The surface this nanobody covers on its target, a YtkA-like domain-containing protein from a Gammaproteobacteria bacterium, consists mostly of beta strands, with a few loop residues alongside. All structures and outcomes here are computed, so each verdict reflects how a predicted interface scores and none comes from an experiment.

The target sequence is: MHLNHYPLTIISYLFYSVIVPTIHAEESPDIVVETASGWTIHIDSEVSPLRINQIHSWRIEIRDSNSALVPNALLEVEGGMPDHNHGLPTQPRVTAEIAPGTYLLQGVRFHMPGRWRMQFIISTKDQEEIGIASFEL

The starting nanobody is: EVQLVESGGGLVQAGGSLRLFCAASGFTFSGEDMAWLRQAPGKRREWVALITYFDKTRYAKSVKDRFTISRDNAKNTVSLQMNSLKPEDTAIYFCAKLNPEEGRNSWSWGQGTQVTVSS

Modelled complex:
Amino acid sequence: MHLNHYPLTIISYLFYSVIVPTIHAEESPDIVVETASGWTIHIDSEVSPLRINQIHSWRIEIRDSNSALVPNALLEVEGGMPDHNHGLPTQPRVTAEIAPGTYLLQGVRFHMPGRWRMQFIISTKDQEEIGIASFEL
Amino acid sequence: EVQLVESGGGLVQAGGSLRLFCAASGFTFSGEDMAWLRQAPGKRREWVALITYFDKTRYAKSVKDRFTISRDNAKNTVSLQMNSLKPEDTAIYFCAKLNPEEGRNSWSWGQGTQVTVSS
């Protein structure tokens, strides 16, 4: 309740801005990967939960050891199923840096149930980092 | 308790070779991905080489074609053969193990072994 003299339109505008919590119960499927030097790779899949034989994209946020976003990186992603000596059935590629330090990986598809491992090689002007995500489908 | 013990470091002239060894214990070695990391004075720790539990290898660009990672599952060891060494390879070298926990993956490493390459 606003007992003061604020105009209704201002209050309504602020109220709408505060209310924009598009609360979906789909919490981020968040695979968190730490590199040996303390960088973090946060992975948010556009398909949650992950499903077999559904081509999709990942949003990948990269932060350095000080939690600063890492823009302008080359991100190479490879993966496979260690238990089956299989690679990915596709060749996912980073197609855009959609925000500073956030990368869109397109063409992700998992064709079999089982244990998957994904390797992330991050190159900047002065550093090269590797991260590995392990998960079960 | 996971234990990783590096050895084989030393002083070598530029252009020379060294072989590093890592003795591993406290986990099922044959099922784990292993790596070598290094840290030069005043620099961040960096990745050098990776070997997966199914023997796929990867190398940092700065060492590719000069270094070779290998594993011996019977002896629970990882090795790093380092050829054509340069002064820039001077660092403490660490053996590392991937910790694949659901939703979070990280690394553990040992105390390291010093490699010094004189010009």

Numbering is sequential along each chain and follows no antibody scheme. At the start, the binder's CDR3 loop lies against target residues 32 to 36 and 132 to 134, while CDR2 reaches toward the target's Glu78 and Pro82. Each candidate is made from the best design so far, called the parent, and compared with it.

What happens when P100L and E102D are made together in CDR3?

The predicted effect is positive, and this candidate becomes the parent. Pro100 only grazes the target's Arg117 and Ser134, whereas Leu100 rests against its Ile132 and Ser134. Glu102 has no lasting contact, while Asp102 lightly meets target residues 134 to 136. Leucine plausibly adds useful hydrophobic packing, but neither mutation can be credited alone.

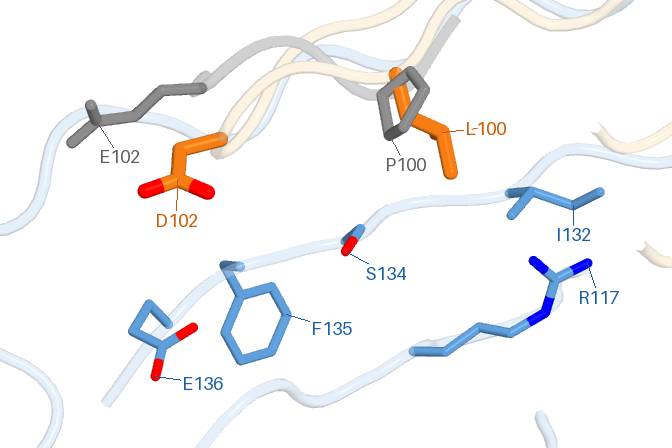
P100L and E102D are shown with old side chains in gray, new ones in orange, and target residues including Ile132, Ser134 and Glu136 in blue. Here and below, any dashes link polar atoms that lie close in one sampled model; the text follows the consensus of the predictions, so the two can differ.

How does the pair N105R and W107F fare?

It scores far below the parent. Asn105 and Trp107 both hydrogen-bond to the target backbone at Glu34, and Asn105 also does so at Ile132. Their replacements make only glancing contacts, and the binder shifts position. Arginine may be too long for this spot, and phenylalanine lacks tryptophan's ring NH, though their shares of the loss cannot be separated.

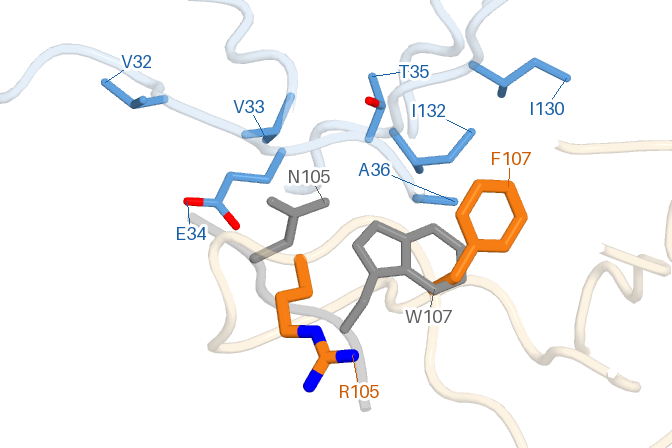
N105R and W107F appear with the target's Val32 through Ala36, Ile130 and Ile132.

What does Y53H do in CDR2?

Computed binding goes down sharply. Tyr53 forms a hydrogen bond with the target's Asp83, while histidine loses that bond and merely brushes the target's Pro82 and Arg117. The shorter side chain probably cannot place a polar group as far out as the tyrosine hydroxyl.

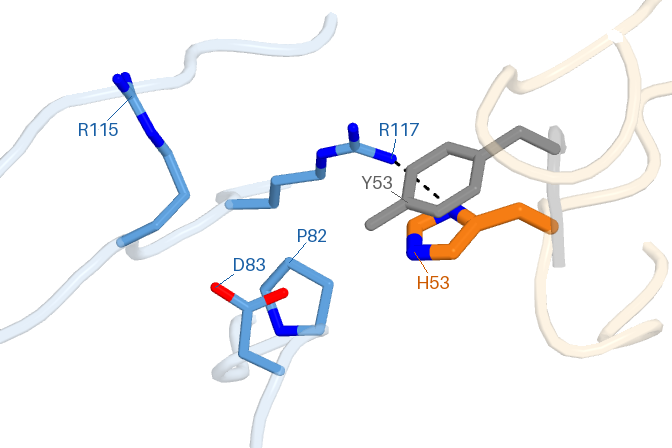
Y53H is drawn beside target residues Pro82, Asp83, Arg115 and Arg117.

What comes of combining D102T and S106N in CDR3?

The predicted effect is negative. Thr102 gives up the aspartate's light contact with target residues 134 to 136. Asn106 lies more fully against the target's Glu34 than serine does, and the binder's Arg104 gains a salt bridge to that glutamate, but its Asn105 loses packing against the target's Val33. Either mutation could be responsible for the net loss.

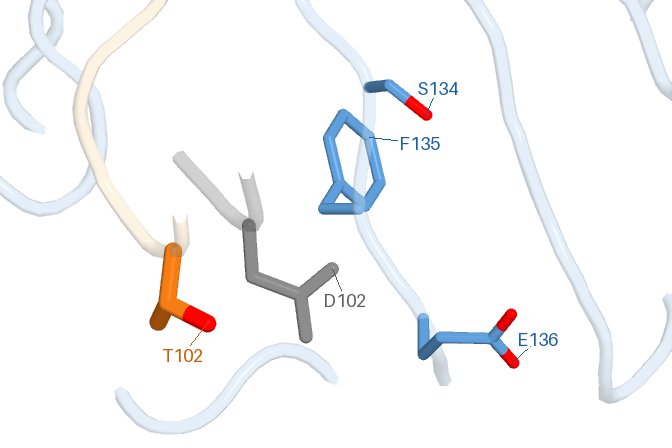
D102T is shown with the target's Ser134, Phe135 and Glu136.

What about D102L on its own?

It is predicted to destabilize the complex substantially. Leucine makes no consistent contact with the target, where aspartate at least skims Ser134, Phe135 and Glu136. Losing such faint contacts hardly explains so large a drop. One possibility is that a short polar side chain helps hold the loop's shape.

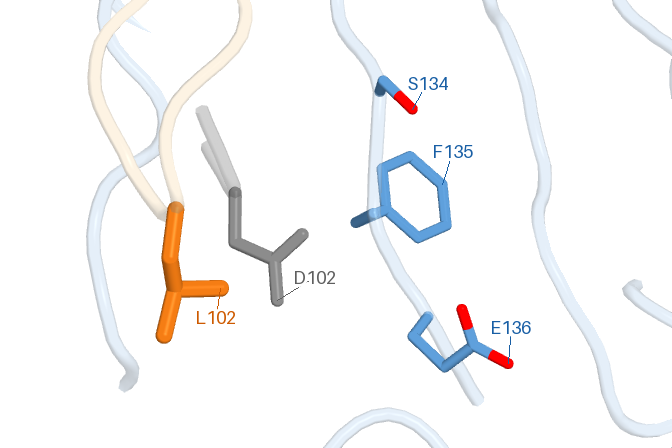
D102L appears with target residues Ser134 through Glu136.

How does D102I compare with the parent?

It scores far lower. Ile102 also loses the aspartate's light touch on the target, and the binder's Asn105 stops packing against the target's Glu34, as it does with Leu102. This suggests that a bulky hydrophobic residue at 102 disturbs the neighbouring part of CDR3.

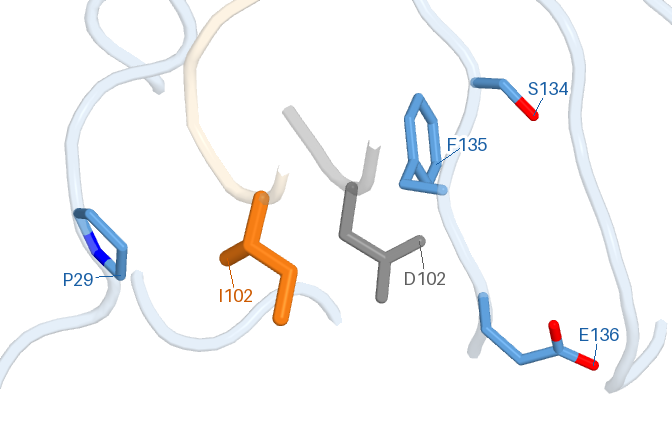
D102I is drawn with the target's Pro29, Ser134, Phe135 and Glu136.

What is the effect of G103I, one step along CDR3?

The predicted effect is strongly negative. The backbone of Gly103 hydrogen-bonds to two target strands, at Val32 and Ser134, and isoleucine keeps only the bond to Val32. Having no side chain, glycine can approach closely and adopt unusual backbone angles, which may be what bridging the two strands requires.

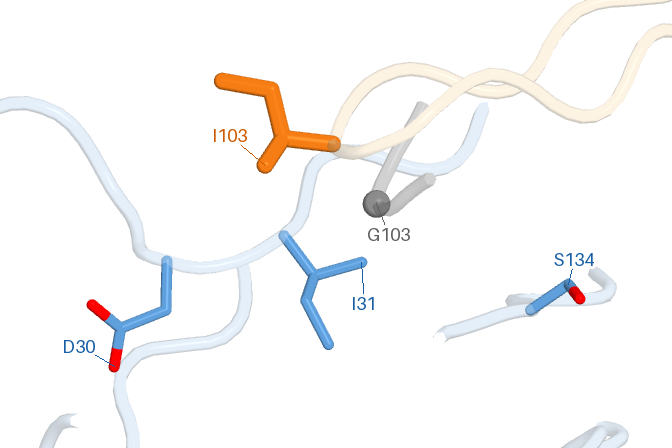
G103I is shown beside target residues Asp30, Ile31 and Ser134.

Where does the CDR3 mutation S106H rank?

It scores well below the parent, a large loss. Histidine presses against the target's Glu34, which serine scarcely reaches, but the binder's adjacent Asn105 loses its side-chain hydrogen bonds to the target backbone at Glu34 and Ile132. A larger residue at 106 may gain its own contact at its neighbour's expense.

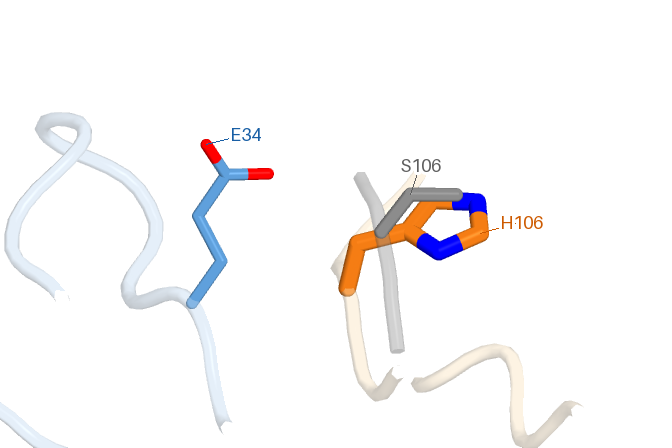
S106H appears next to the target's Glu34.

What follows from F54D in CDR2?

Computed binding goes up, and the mutation is carried into the parent. Phe54 sits against the target's Pro82 and Arg117, while Asp54 has no regular partner. The binder's Tyr53 takes over that packing, and its Asp102 gains a hydrogen bond to the target backbone at Glu136.

In exchange, Tyr53 loses its bond to the target's Asp83, and the binder's Arg58 loses its salt bridge to the target's Glu78. Removing one ring may let the other settle better, and a negative charge may suit the region around the target's Arg117.

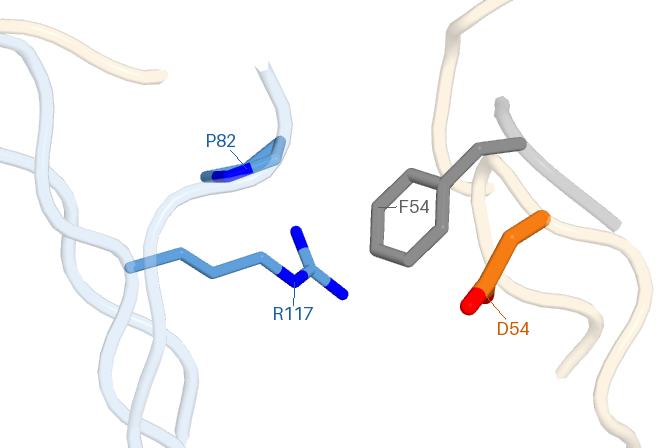
F54D is drawn with target residues Pro82 and Arg117.

How does this parent respond to G103N?

Computed binding goes down steeply. Asn103 loses both of glycine's backbone bonds, to the target's Val32 and Ser134, and retains only a faint contact with Val32. The binder's Leu100 also comes away from the target's Ile132. Since a polar and a hydrophobic replacement both fare badly, the likely problem is fitting a sizeable side chain here at all.

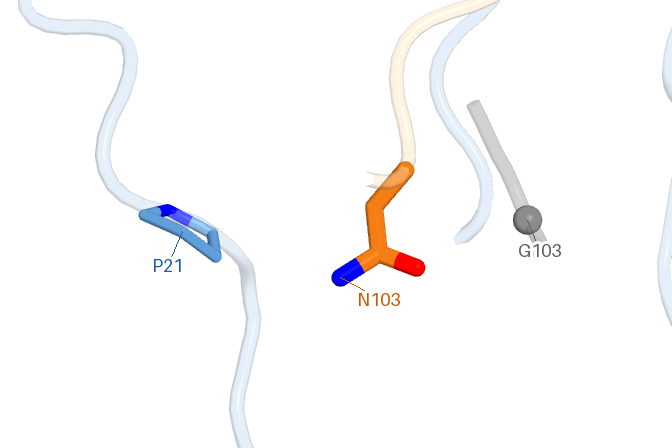
G103N is shown with the target's Pro21, the old binder being overlaid on the new pose.

What does D102L do now that Asp54 is present?

Once more, it is predicted to destabilize the complex greatly. In this parent, Asp102 packs against the target's Phe135 and hydrogen-bonds to the backbone of its Glu136, whereas leucine only just reaches the target's Ser134. The loss is easier to interpret here, because a hydrocarbon side chain cannot supply that bond.

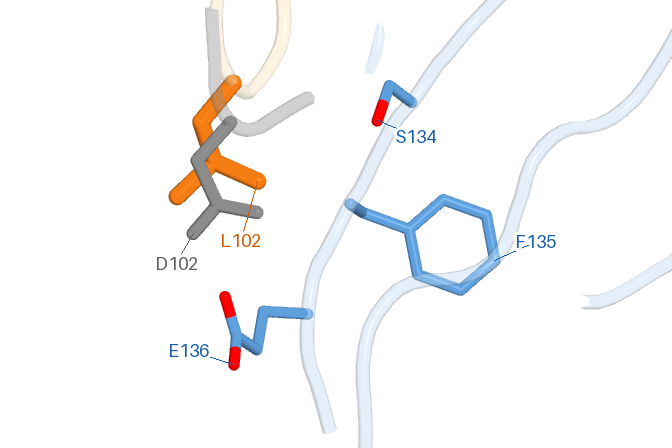
D102L is pictured with the target's Ser134, Phe135 and Glu136.

What happens with N105S in CDR3?

It is predicted to stabilize the complex and becomes the new parent. Serine gives up asparagine's packing against the target's Val33 and Glu34 but keeps the side-chain hydrogen bonds to the target backbone at Glu34 and Ile132. Its own backbone also pairs with the target's Val32 and Glu34. The smaller side chain probably lets CDR3 lie closer along this strand, so both kinds of bond form at once.

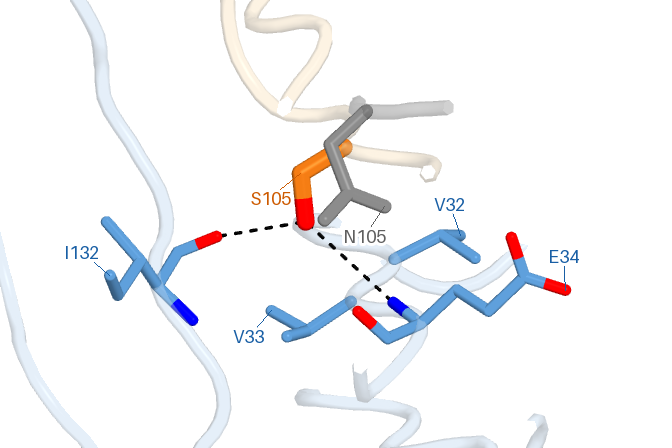
N105S appears among target residues Val32, Val33, Glu34 and Ile132.

How does W107H fare at the end of CDR3?

The candidate scores far below the parent. Histidine still lies against the target's Thr35 and Ala36 and still bonds to the target backbone, though Trp107's main-chain bond to the target's Glu34 disappears. Elsewhere, the binder's Leu50 loses contact with the target's Ile132. With so much retained, the contacts explain the drop only partly, and tryptophan's broad hydrophobic surface may be what matters.

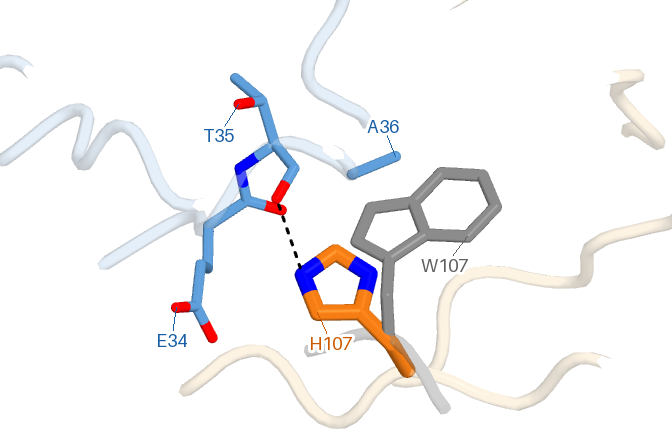
W107H is drawn with the target's Glu34, Thr35 and Ala36.

What results from Y59R in CDR2 together with S105V in CDR3?

The predicted effect is negative and large. Neither tyrosine nor arginine at 59 holds a contact with the target. Val105 preserves the backbone pairing with the target's Val32 and Glu34 and packs against its Val33, but has no hydroxyl to make serine's side-chain bonds. That loss is a plausible cause, although an indirect effect of Y59R cannot be excluded.

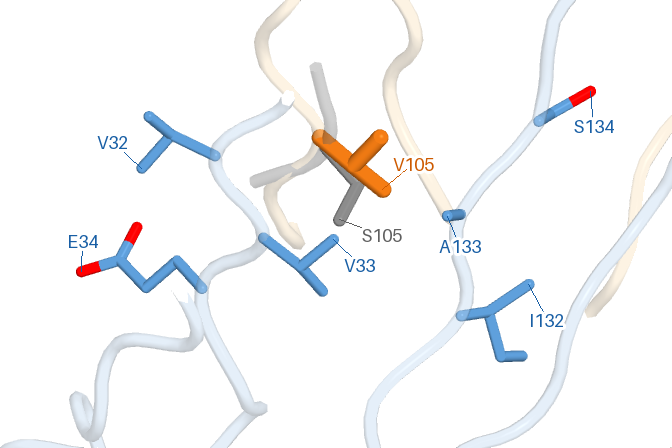
S105V is shown with target residues Val32 through Glu34 and Ile132 through Ser134.

What do L100P and W107F do together in CDR3?

Computed binding goes down by a wide margin. Pro100 keeps leucine's contact with the target's Ser134 but loses those with Ile132 and Ala133. Phe107 makes none of tryptophan's hydrogen bonds and only skims the target's Thr35 and Ala36, while the binder as a whole shifts. Both ends of the loop seem to lose their anchoring, so the drop cannot be assigned to one mutation.

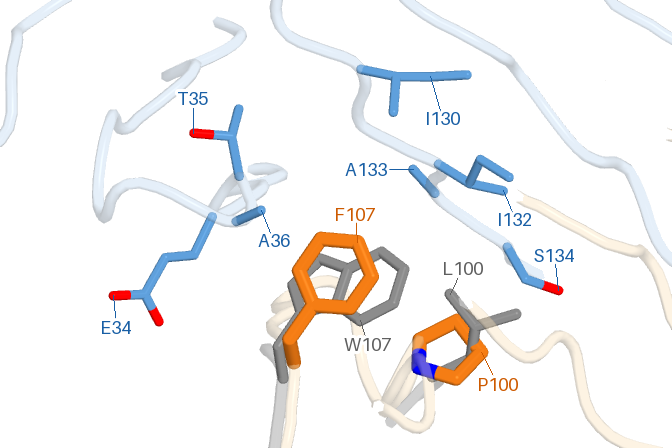
L100P and W107F appear with the target's Glu34 through Ala36, Ile130, and Ile132 through Ser134.

Which design ranks highest overall?

The candidate carrying F54D, P100L, E102D and N105S does. It scores far above the starting nanobody, and its interface is predicted with confidence.

Its sequence is: EVQLVESGGGLVQAGGSLRLFCAASGFTFSGEDMAWLRQAPGKRREWVALITYDDKTRYAKSVKDRFTISRDNAKNTVSLQMNSLKPEDTAIYFCAKLNLEDGRSSWSWGQGTQVTVSS

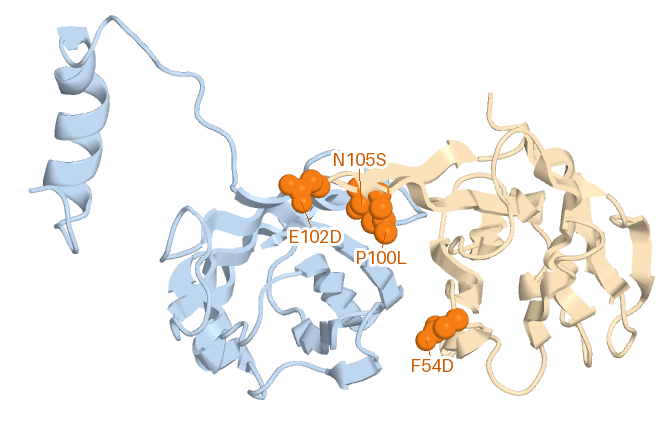
The whole final complex shows the target in pale blue and the binder in pale orange, with side chains that differ from the start as orange spheres.

What does this target want from a binder?

The predictions favor a CDR3 that hydrogen-bonds closely to the target backbone along Val32 to Glu34 and Ile132 to Glu136. In the binder, that means a short polar aspartate at 102, glycine at 103 and small serines at 105 and 106, flanked by the hydrophobic Leu100 and the large ring of Trp107. In CDR2, they favor tyrosine at 53 against the target's Pro82 and Arg117, with aspartate preferred to phenylalanine at 54.

The modelled interface also uses the binder's Trp47, Leu50 and Leu98 to cover the target's Ile130 and Ile132. The binder's Asp33 and Arg58 form salt bridges with the target's Arg117 and Glu78, respectively. No candidate varies these supporting positions.

The predictions disfavor bulky hydrophobic residues at binder position 102, replacements for Gly103, and histidine at 53, 106 or 107. Arginine or valine at 105 and phenylalanine at 107 also look best avoided, though that evidence comes only from paired mutations.